Side-chain changes in a nanobody against a bacterial four-helix bundle copper-binding protein

The site on this copper-binding protein is a largely helical surface where glutamates lie beside methionines, histidines and a glutamine. A binder has to cover the nonpolar groups without leaving charged or polar neighbours stripped of water and unpaired. All structures and binding outcomes here were computed, not measured.

Target: MHTVTAMINAHPNTTDGLDVAKLAECIAACFECAATCTSCADACLAEDMVAELRDCIRTDLDCADICATTGMVLSRRTGSDLTTVKAQLEACRVACAECASECEQHAGMHEHCKVCAEACRRCEKACEELLAVIGN

Starting nanobody: QVQLVESGGGLVQAGGSLRLSCAASGSISSSGYTGWYRQAPGKQRELVAAIYKSGATYYADSVKGRFTISRDNAKNTVYLQMNSLKPGDTAVYYCNLYRKYDGKTYVYWGQGTQVTVSS

Predicted complex (target, then binder):
Amino acid sequence: MHTVTAMINAHPNTTDGLDVAKLAECIAACFECAATCTSCADACLAEDMVAELRDCIRTDLDCADICATTGMVLSRRTGSDLTTVKAQLEACRVACAECASECEQHAGMHEHCKVCAEACRRCEKACEELLAVIGN
Amino acid sequence: QVQLVESGGGLVQAGGSLRLSCAASGSISSSGYTGWYRQAPGKQRELVAAIYKSGATYYADSVKGRFTISRDNAKNTVYLQMNSLKPGDTAVYYCNLYRKYDGKTYVYWGQGTQVTVSS
Repeated sequence: MHTVTAMINAHPNTTDGLDVAKLAECIAACFECAATCTSCADACLAEDMVAELRDCIRTDLDCADICATTGMVLSRRTGSDLTTVKAQLEACRVACAECASECEQHAGMHEHCKVCAEACRRCEKACEELLAVIGN
Repeated sequence: QVQLVESGGGLVQAGGSLRLSCAASGSISSSGYTGWYRQAPGKQRELVAAIYKSGATYYADSVKGRFTISRDNAKNTVYLQMNSLKPGDTAVYYCNLYRKYDGKTYVYWGQGTQVTVSS
């Protein structure tokens, strides 16, 4: 979080009209979600009940890829077209919601699924809140 | 969309048995997961037992060997047989299930049934 905010403020483009707090939170939540989902998918492979976790693994992998891409796109402030950014944010919000729901199903028996679901819900909320304030 | 109704709770002496039922208004055979949870006053809700579509089961360490989860797909009902009950098993017991519809996962919870184990 601290480094993300520092880079936004250090960028030569003005922060006028930018919700720095929501942007920074969303970037941080996206990268944390990407790392957490990557780890959770691998943890699921190591469980004796791996056959029951196939949907969780796939959803984790998809969410990790989408969140990593979203975090990278949001870190770039030199573009002028918000259409692509908003579409990516919406995809990320949906992927995080789906992954959270899948991981929540297993959270009572696998701590890594609980941690992952929480990261996905943080990221879902961050995407939703940024979408609500991102300018036209 | 799916309603879950728990029943079978009540007051029982330590060492006794109860069988909880969770009746669903829709098919449970298509659900990937059905679980029983409990929540004692002032405590967080905890998973007690679960059964997957495959028939694979999970039990919390605190109930392993004493509780048995099962399901009857024809009756759309999941059961929790609770034997050798202890005062520490006193809680409100809830069932849930997850159901996929049109690509989305939905979770449904029952209203709960009280189990009280007297010493």

Numbering runs sequentially along each chain, not by an antibody scheme. Each candidate was made by changing the best nanobody so far, called the reference, and was compared with it.

(1) In Y33L+K104R, the original CDR1 Tyr33 had packed on target Gln105 and Met109, while CDR3 Lys104 had no steady contact. The candidate's predicted binding was superior, and it became the reference. Leu33 kept the same partners, Arg104 stayed free, and binder Thr105 gained packing on target Gln105. An aliphatic side chain may suit the methionine, although neither change was tested alone.

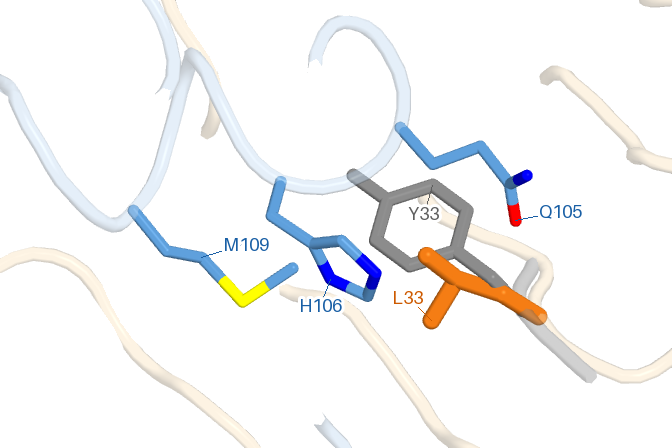
Y33L near target Gln105, His106 and Met109, with the old side chain gray, the new one orange and target residues blue. Only one of the repeated predictions is pictured each time, with dashes for its possible hydrogen bonds; the text counts only contacts that most of the models share.

(2) Y52R+Y58F altered CDR2, where Tyr52 lay against target Met49, Glu52, His106 and Met109 and hydrogen-bonded to His106, and Tyr58 touched Met109. Predicted binding versus the reference was far weaker. No reliable complex emerged. Arginine could pair with the glutamate, but probably made a poor substitute for a ring between methionines.

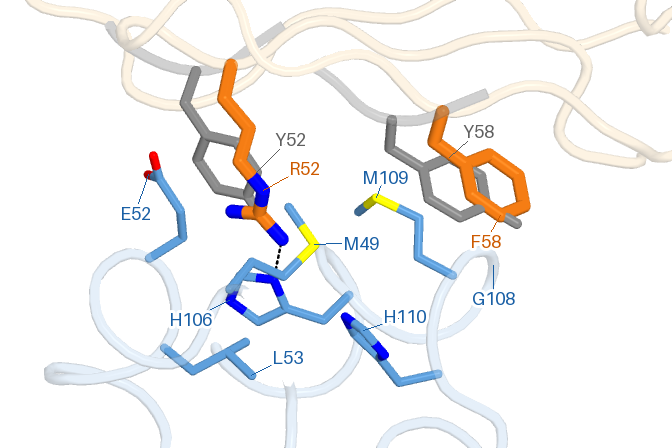
Y52R+Y58F near target Met49, Glu52, His106 and Met109.

(3) Y52R+A56R+Y58L replaced the same tyrosines and Ala56, which rested on target Glu52. The combination probably impaired binding severely, and the model could not place the nanobody with confidence. Extra positive charge near the glutamate apparently did not compensate for the lost rings.

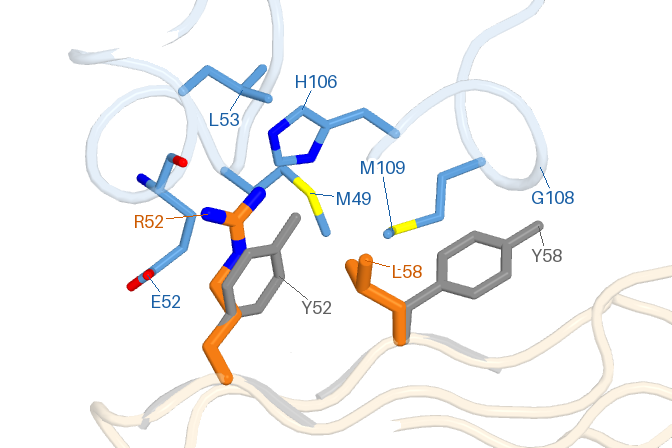
Y52R+Y58L, overlaid on the reference pose, near target Met49, Glu52 and Met109.

(4) G32A+Y52F+Y98L changed the non-contacting Gly32, Tyr52 between the target methionines, and CDR3 Tyr98, which packed on target Gln105. It was predicted to reduce affinity greatly. Phe52 and Leu98 kept the old packing, without the His106 hydrogen bond, and Ala32 grazed Gln105. Binder Lys100 lost its salt bridge to target Asp55, while binder Arg104 paired with target Glu124 but neared the like-charged Arg121. CDR3 may have shifted unfavourably.

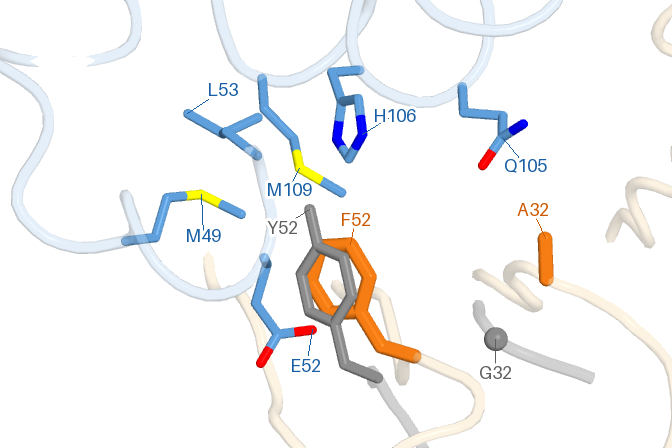
Y52F+G32A near target Met49, Gln105, His106 and Met109.

(5) Y52F+R99Y again removed the hydroxyl bonded to target His106, and replaced CDR3 Arg99, which had no steady contact. Modelled binding proved superior, making this the reference. Phe52 retained the tyrosine's packing, so the hydrogen bond appeared dispensable. Tyr99 made no lasting contact, and the contacts did not explain the gain.

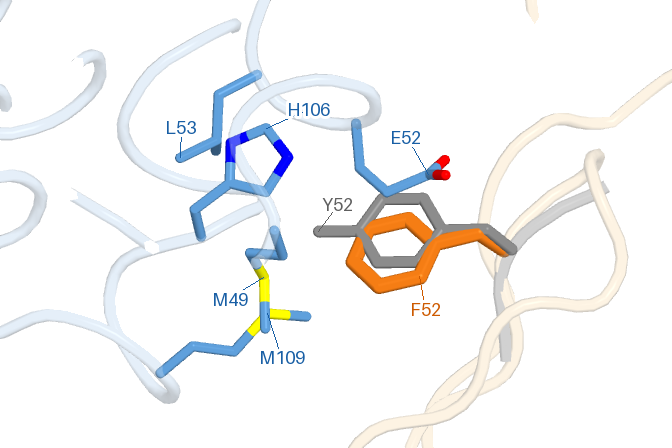
Y52F near target Met49, Glu52, His106 and Met109.

(6) L33I+Y58F+Y98R changed Leu33, on target Gln105 and Met109; Tyr58, by then on Met49 and Met109; and Tyr98, on Gln105. Predicted binding was stronger, and all three changes entered the reference. Ile33 kept its partners and Phe58 kept Met109. Arg98 still packed on Gln105 and also hydrogen-bonded to the backbone of target Glu104. Binder Tyr99 gained a backbone hydrogen bond to Gln105, and binder Lys100 exchanged target Asp55 for Glu98 and packed on Ser101. This richer polar network plausibly helped, though no single change could be credited.

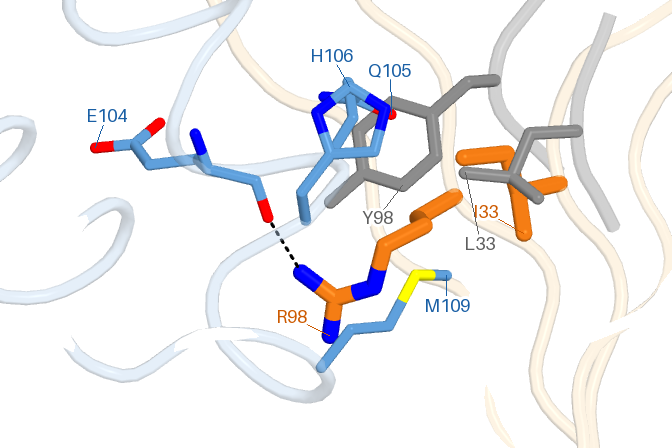
L33I+Y98R near target Glu104, Gln105 and Met109.

(7) F58Y+T105L changed Phe58, on target Met109, and CDR3 Thr105, which hydrogen-bonded to target Glu104, Gln105 and the Ser101 backbone. The pair probably weakened binding sharply. Tyr58 touched Met49 and Met109, while Leu105 merely packed on the threonine's partners, and binder Tyr99 lost its backbone bond. Covering polar groups without bonding to them was a likely cost.

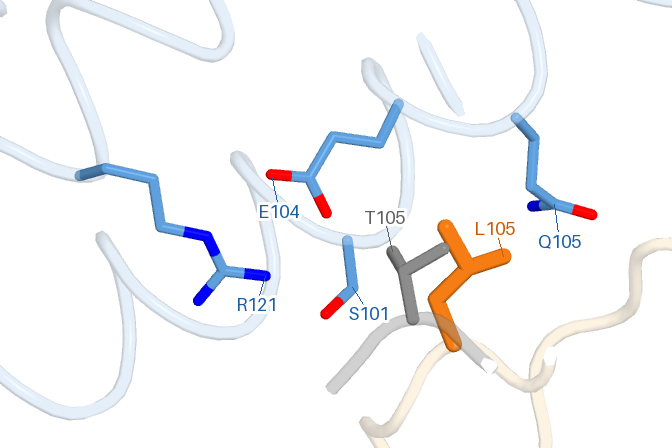
T105L near target Ser101, Glu104 and Gln105.

(8) F52V+F58Y replaced the rings on the target methionines, Phe52 touching Met49 and Met109 and Phe58 only the latter. A large drop in affinity was predicted, with no dependable binding pose. Valine was probably too short to span the surface that Phe52 had covered.

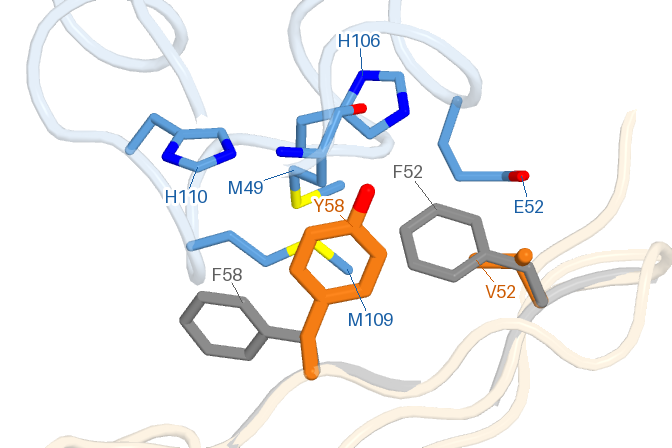
F52V+F58Y, overlaid on the reference pose, near target Met49, His106 and Met109.

(9) A50Q+F52N+Y99Q changed Ala50, which brushed target Met109, the neighbouring Phe52, and Tyr99, whose backbone bonded to target Gln105. Computed binding was far inferior to the reference, and the docking was uncertain. Polar amides at binder positions 50 and 52 presumably matched the methionines poorly.

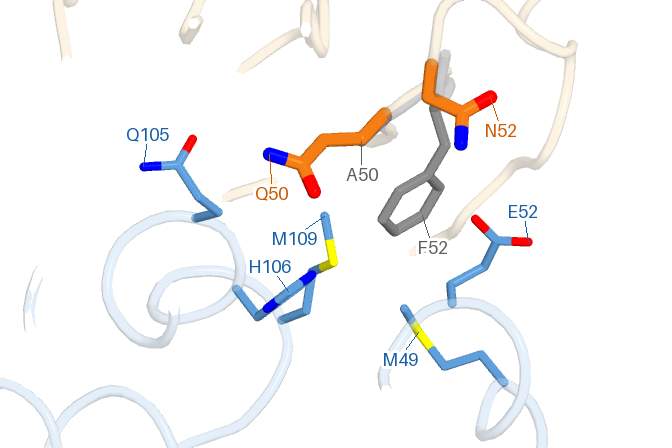
F52N+A50Q, overlaid on the reference pose, near target Met49, His106 and Met109.

(10) F58Y+R98H altered Phe58, on target Met109, and Arg98, bonded to the target Glu104 backbone. Predicted binding was much weaker. Tyr58 stayed on Met109 and His98 on Gln105, but the bond to Glu104 vanished, as did binder Tyr99's backbone bond and Phe52's packing on target His106. Histidine may have lacked the necessary reach.

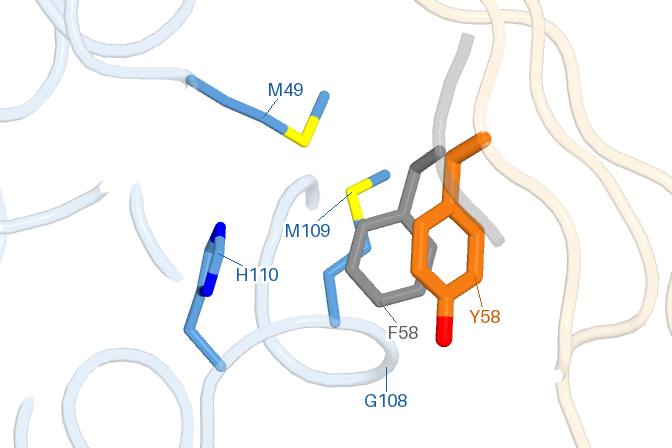
F58Y near target Met49, Gly108 and Met109.

(11) F58D+R104Y replaced Phe58, on target Met109, and Arg104, which only skimmed target Ser101 and Arg121. It probably harmed binding severely, as no convincing complex formed in the model. A carboxylate would be ill suited to covering methionine on an already acidic surface.

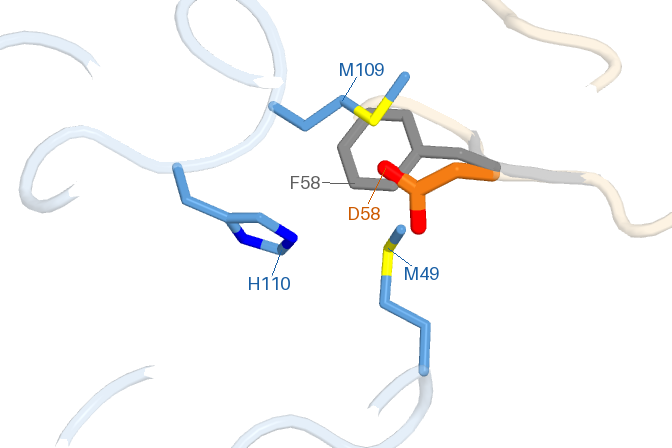
F58D, overlaid on the reference pose, near target Met49, Met109 and His110.

(12) T34M+F52Y changed the non-contacting CDR1 Thr34 and restored the hydroxyl on the ring beside target His106. It was predicted to preserve affinity, and the reference was retained. Tyr52 regained the His106 hydrogen bond and Met34 made no steady contact. Binder Ala50 packed on target Met109, while binder Lys100 lost its bridge to target Glu98. Either ring seemed acceptable at position 52.

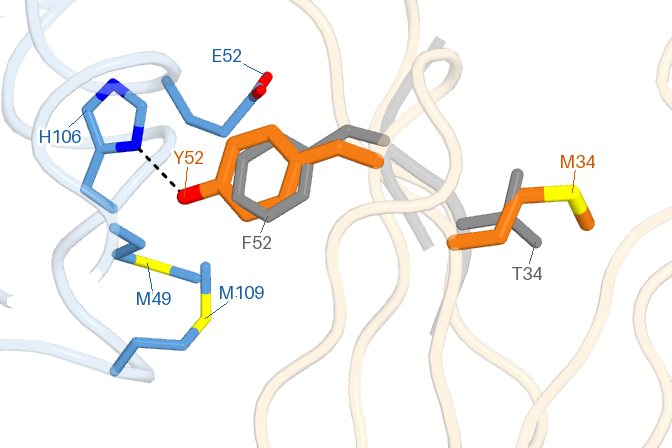
F52Y+T34M near target Met49, Glu52, His106 and Met109.

(13) Y99L+R104S changed Tyr99, backbone-bonded to target Gln105, and Arg104, at the fringe of target Ser101 and Arg121. Modelled binding was far inferior. Neither new residue held a contact, binder Thr105 lost its bond to Gln105, and binder Phe52 left target His106. The original side chains may have supported the shape of CDR3.

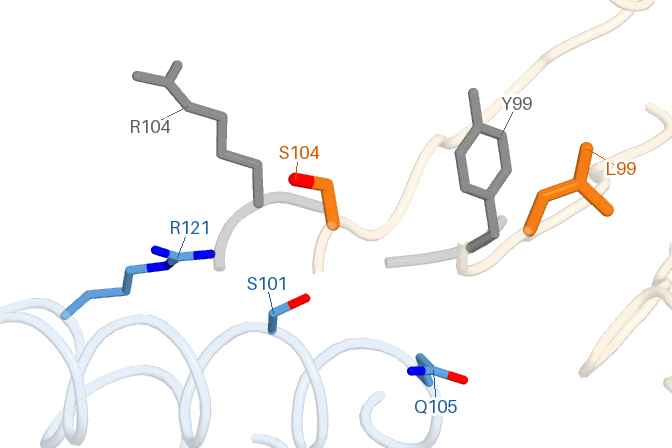
Y99L+R104S near target Ser101, Gln105 and Arg121.

(14) I33W+F52H replaced Ile33, on target Gln105 and Met109, and Phe52, on the adjoining patch around Met49. Predicted binding was much weaker, with no trustworthy pose. Tryptophan may have crowded the interface, and histidine, although aromatic, is smaller and more polar than phenylalanine.

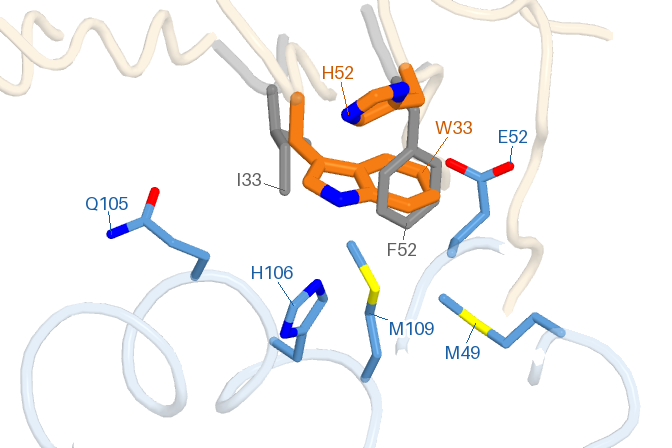
F52H+I33W, overlaid on the reference pose, near target Met49, Gln105 and Met109.

(15) F58Y+K100E changed Phe58, on target Met109, and Lys100, which formed salt bridges with target Glu98 and Glu102. The candidate probably bound far less well, and its placement was unresolved. Repulsion between the new glutamate and those of the target was a likely cause.

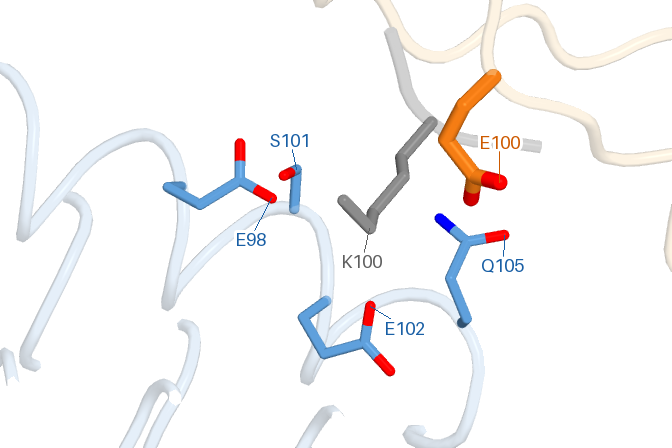
K100E, overlaid on the reference pose, near target Glu98, Ser101 and Glu102.

(16) I33Y+F58M+K100R replaced Ile33 and Phe58, both on target Met109, and the salt-bridging Lys100. It was predicted to lower affinity greatly, and yielded no reliable complex. Keeping the positive charge was not enough in this combination. Arginine's broader tip or altered packing on Met109 could have been responsible.

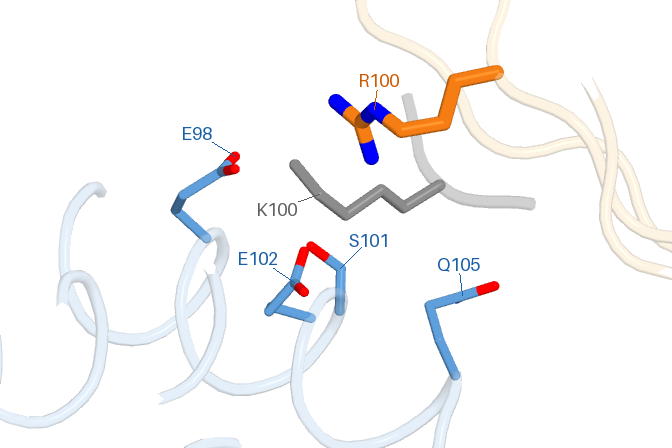
K100R, overlaid on the reference pose, near target Glu98, Glu102 and Gln105.

(17) Y99K+G103K changed CDR3 Tyr99 and Gly103, whose backbones bonded to target Gln105 and Arg121, respectively. Computed binding was far inferior. Lys103 kept its backbone bond, packed on target Val94 and Ala97, and paired with target Glu98, but Lys99 only grazed Gln105. Binder Leu47, Phe52 and Arg98 lost packing on target Gly108, His106 and Gln105, respectively. The peripheral gains seemingly came at the expense of the central fit.

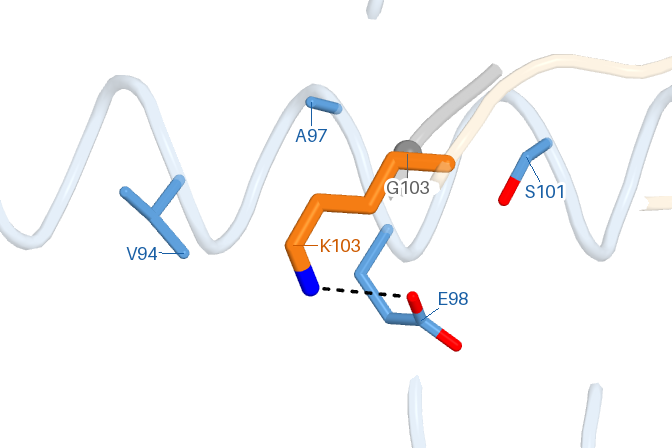
G103K near target Val94, Ala97 and Glu98.

(18) F52I+F58Y replaced Phe52, on target Met49, Glu52, His106 and Met109, and Phe58, on Met109. Predicted binding was far weaker, and no pose was well supported. Isoleucine is nonpolar but probably could not reproduce the ring's flat surface.

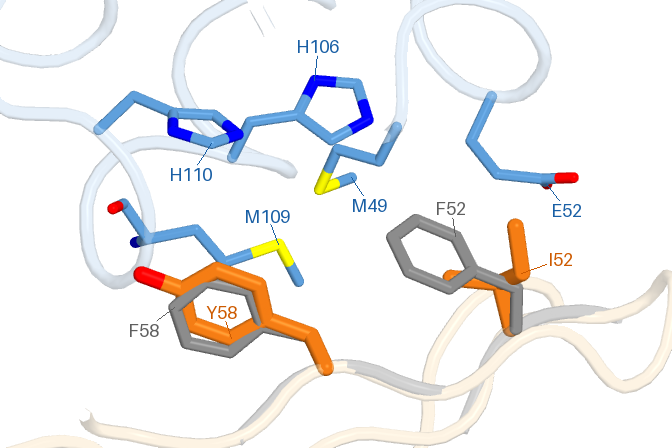
F52I+F58Y, overlaid on the reference pose, near target Met49, His106 and Met109.

The best design was candidate 6, carrying Y33I+Y52F+Y58F+Y98R+R99Y+K104R relative to the start. Its interface was modelled with confidence, and its predicted binding was far stronger than that of the starting nanobody.

Final nanobody: QVQLVESGGGLVQAGGSLRLSCAASGSISSSGITGWYRQAPGKQRELVAAIFKSGATFYADSVKGRFTISRDNAKNTVYLQMNSLKPGDTAVYYCNLRYKYDGRTYVYWGQGTQVTVSS

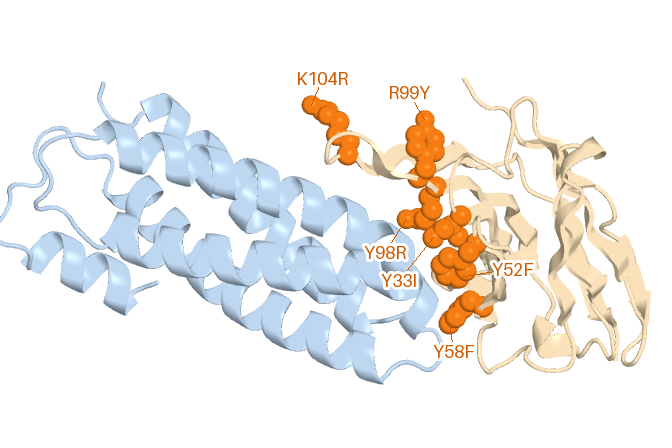
The final complex, with the target pale blue, the binder pale orange and side chains that differ from the start as orange spheres.

The predictions favoured nonpolar cover over the target methionines and specific polar bonds along the neighbouring helix, although every preference came from combined changes. Binder position 52 called for phenylalanine or tyrosine across target Met49, His106 and Met109. Binder Ile33, framework Leu47 and Phe58 completed the cover of Met109, while binder Ser54 and Ala56 met target Glu52. In CDR3, the favoured side chains were a long hydrogen-bond donor, Arg98, reaching the target Glu104 backbone; a cation, Lys100, between target Glu98 and Glu102; and a small hydroxyl, Thr105, bonding to target Ser101, Glu104 and Gln105. Binder Tyr99 and Gly103 supplied backbone bonds to target Gln105 and Arg121.

The predictions argued against aliphatic, charged or smaller polar residues at binder position 52, acids at 58 or 100, and changes that disturbed the CDR3 hydrogen bonds. Large aromatics at 33 and a return to tyrosine at 58 also accompanied large predicted losses, but always alongside other changes, so their own costs remained uncertain.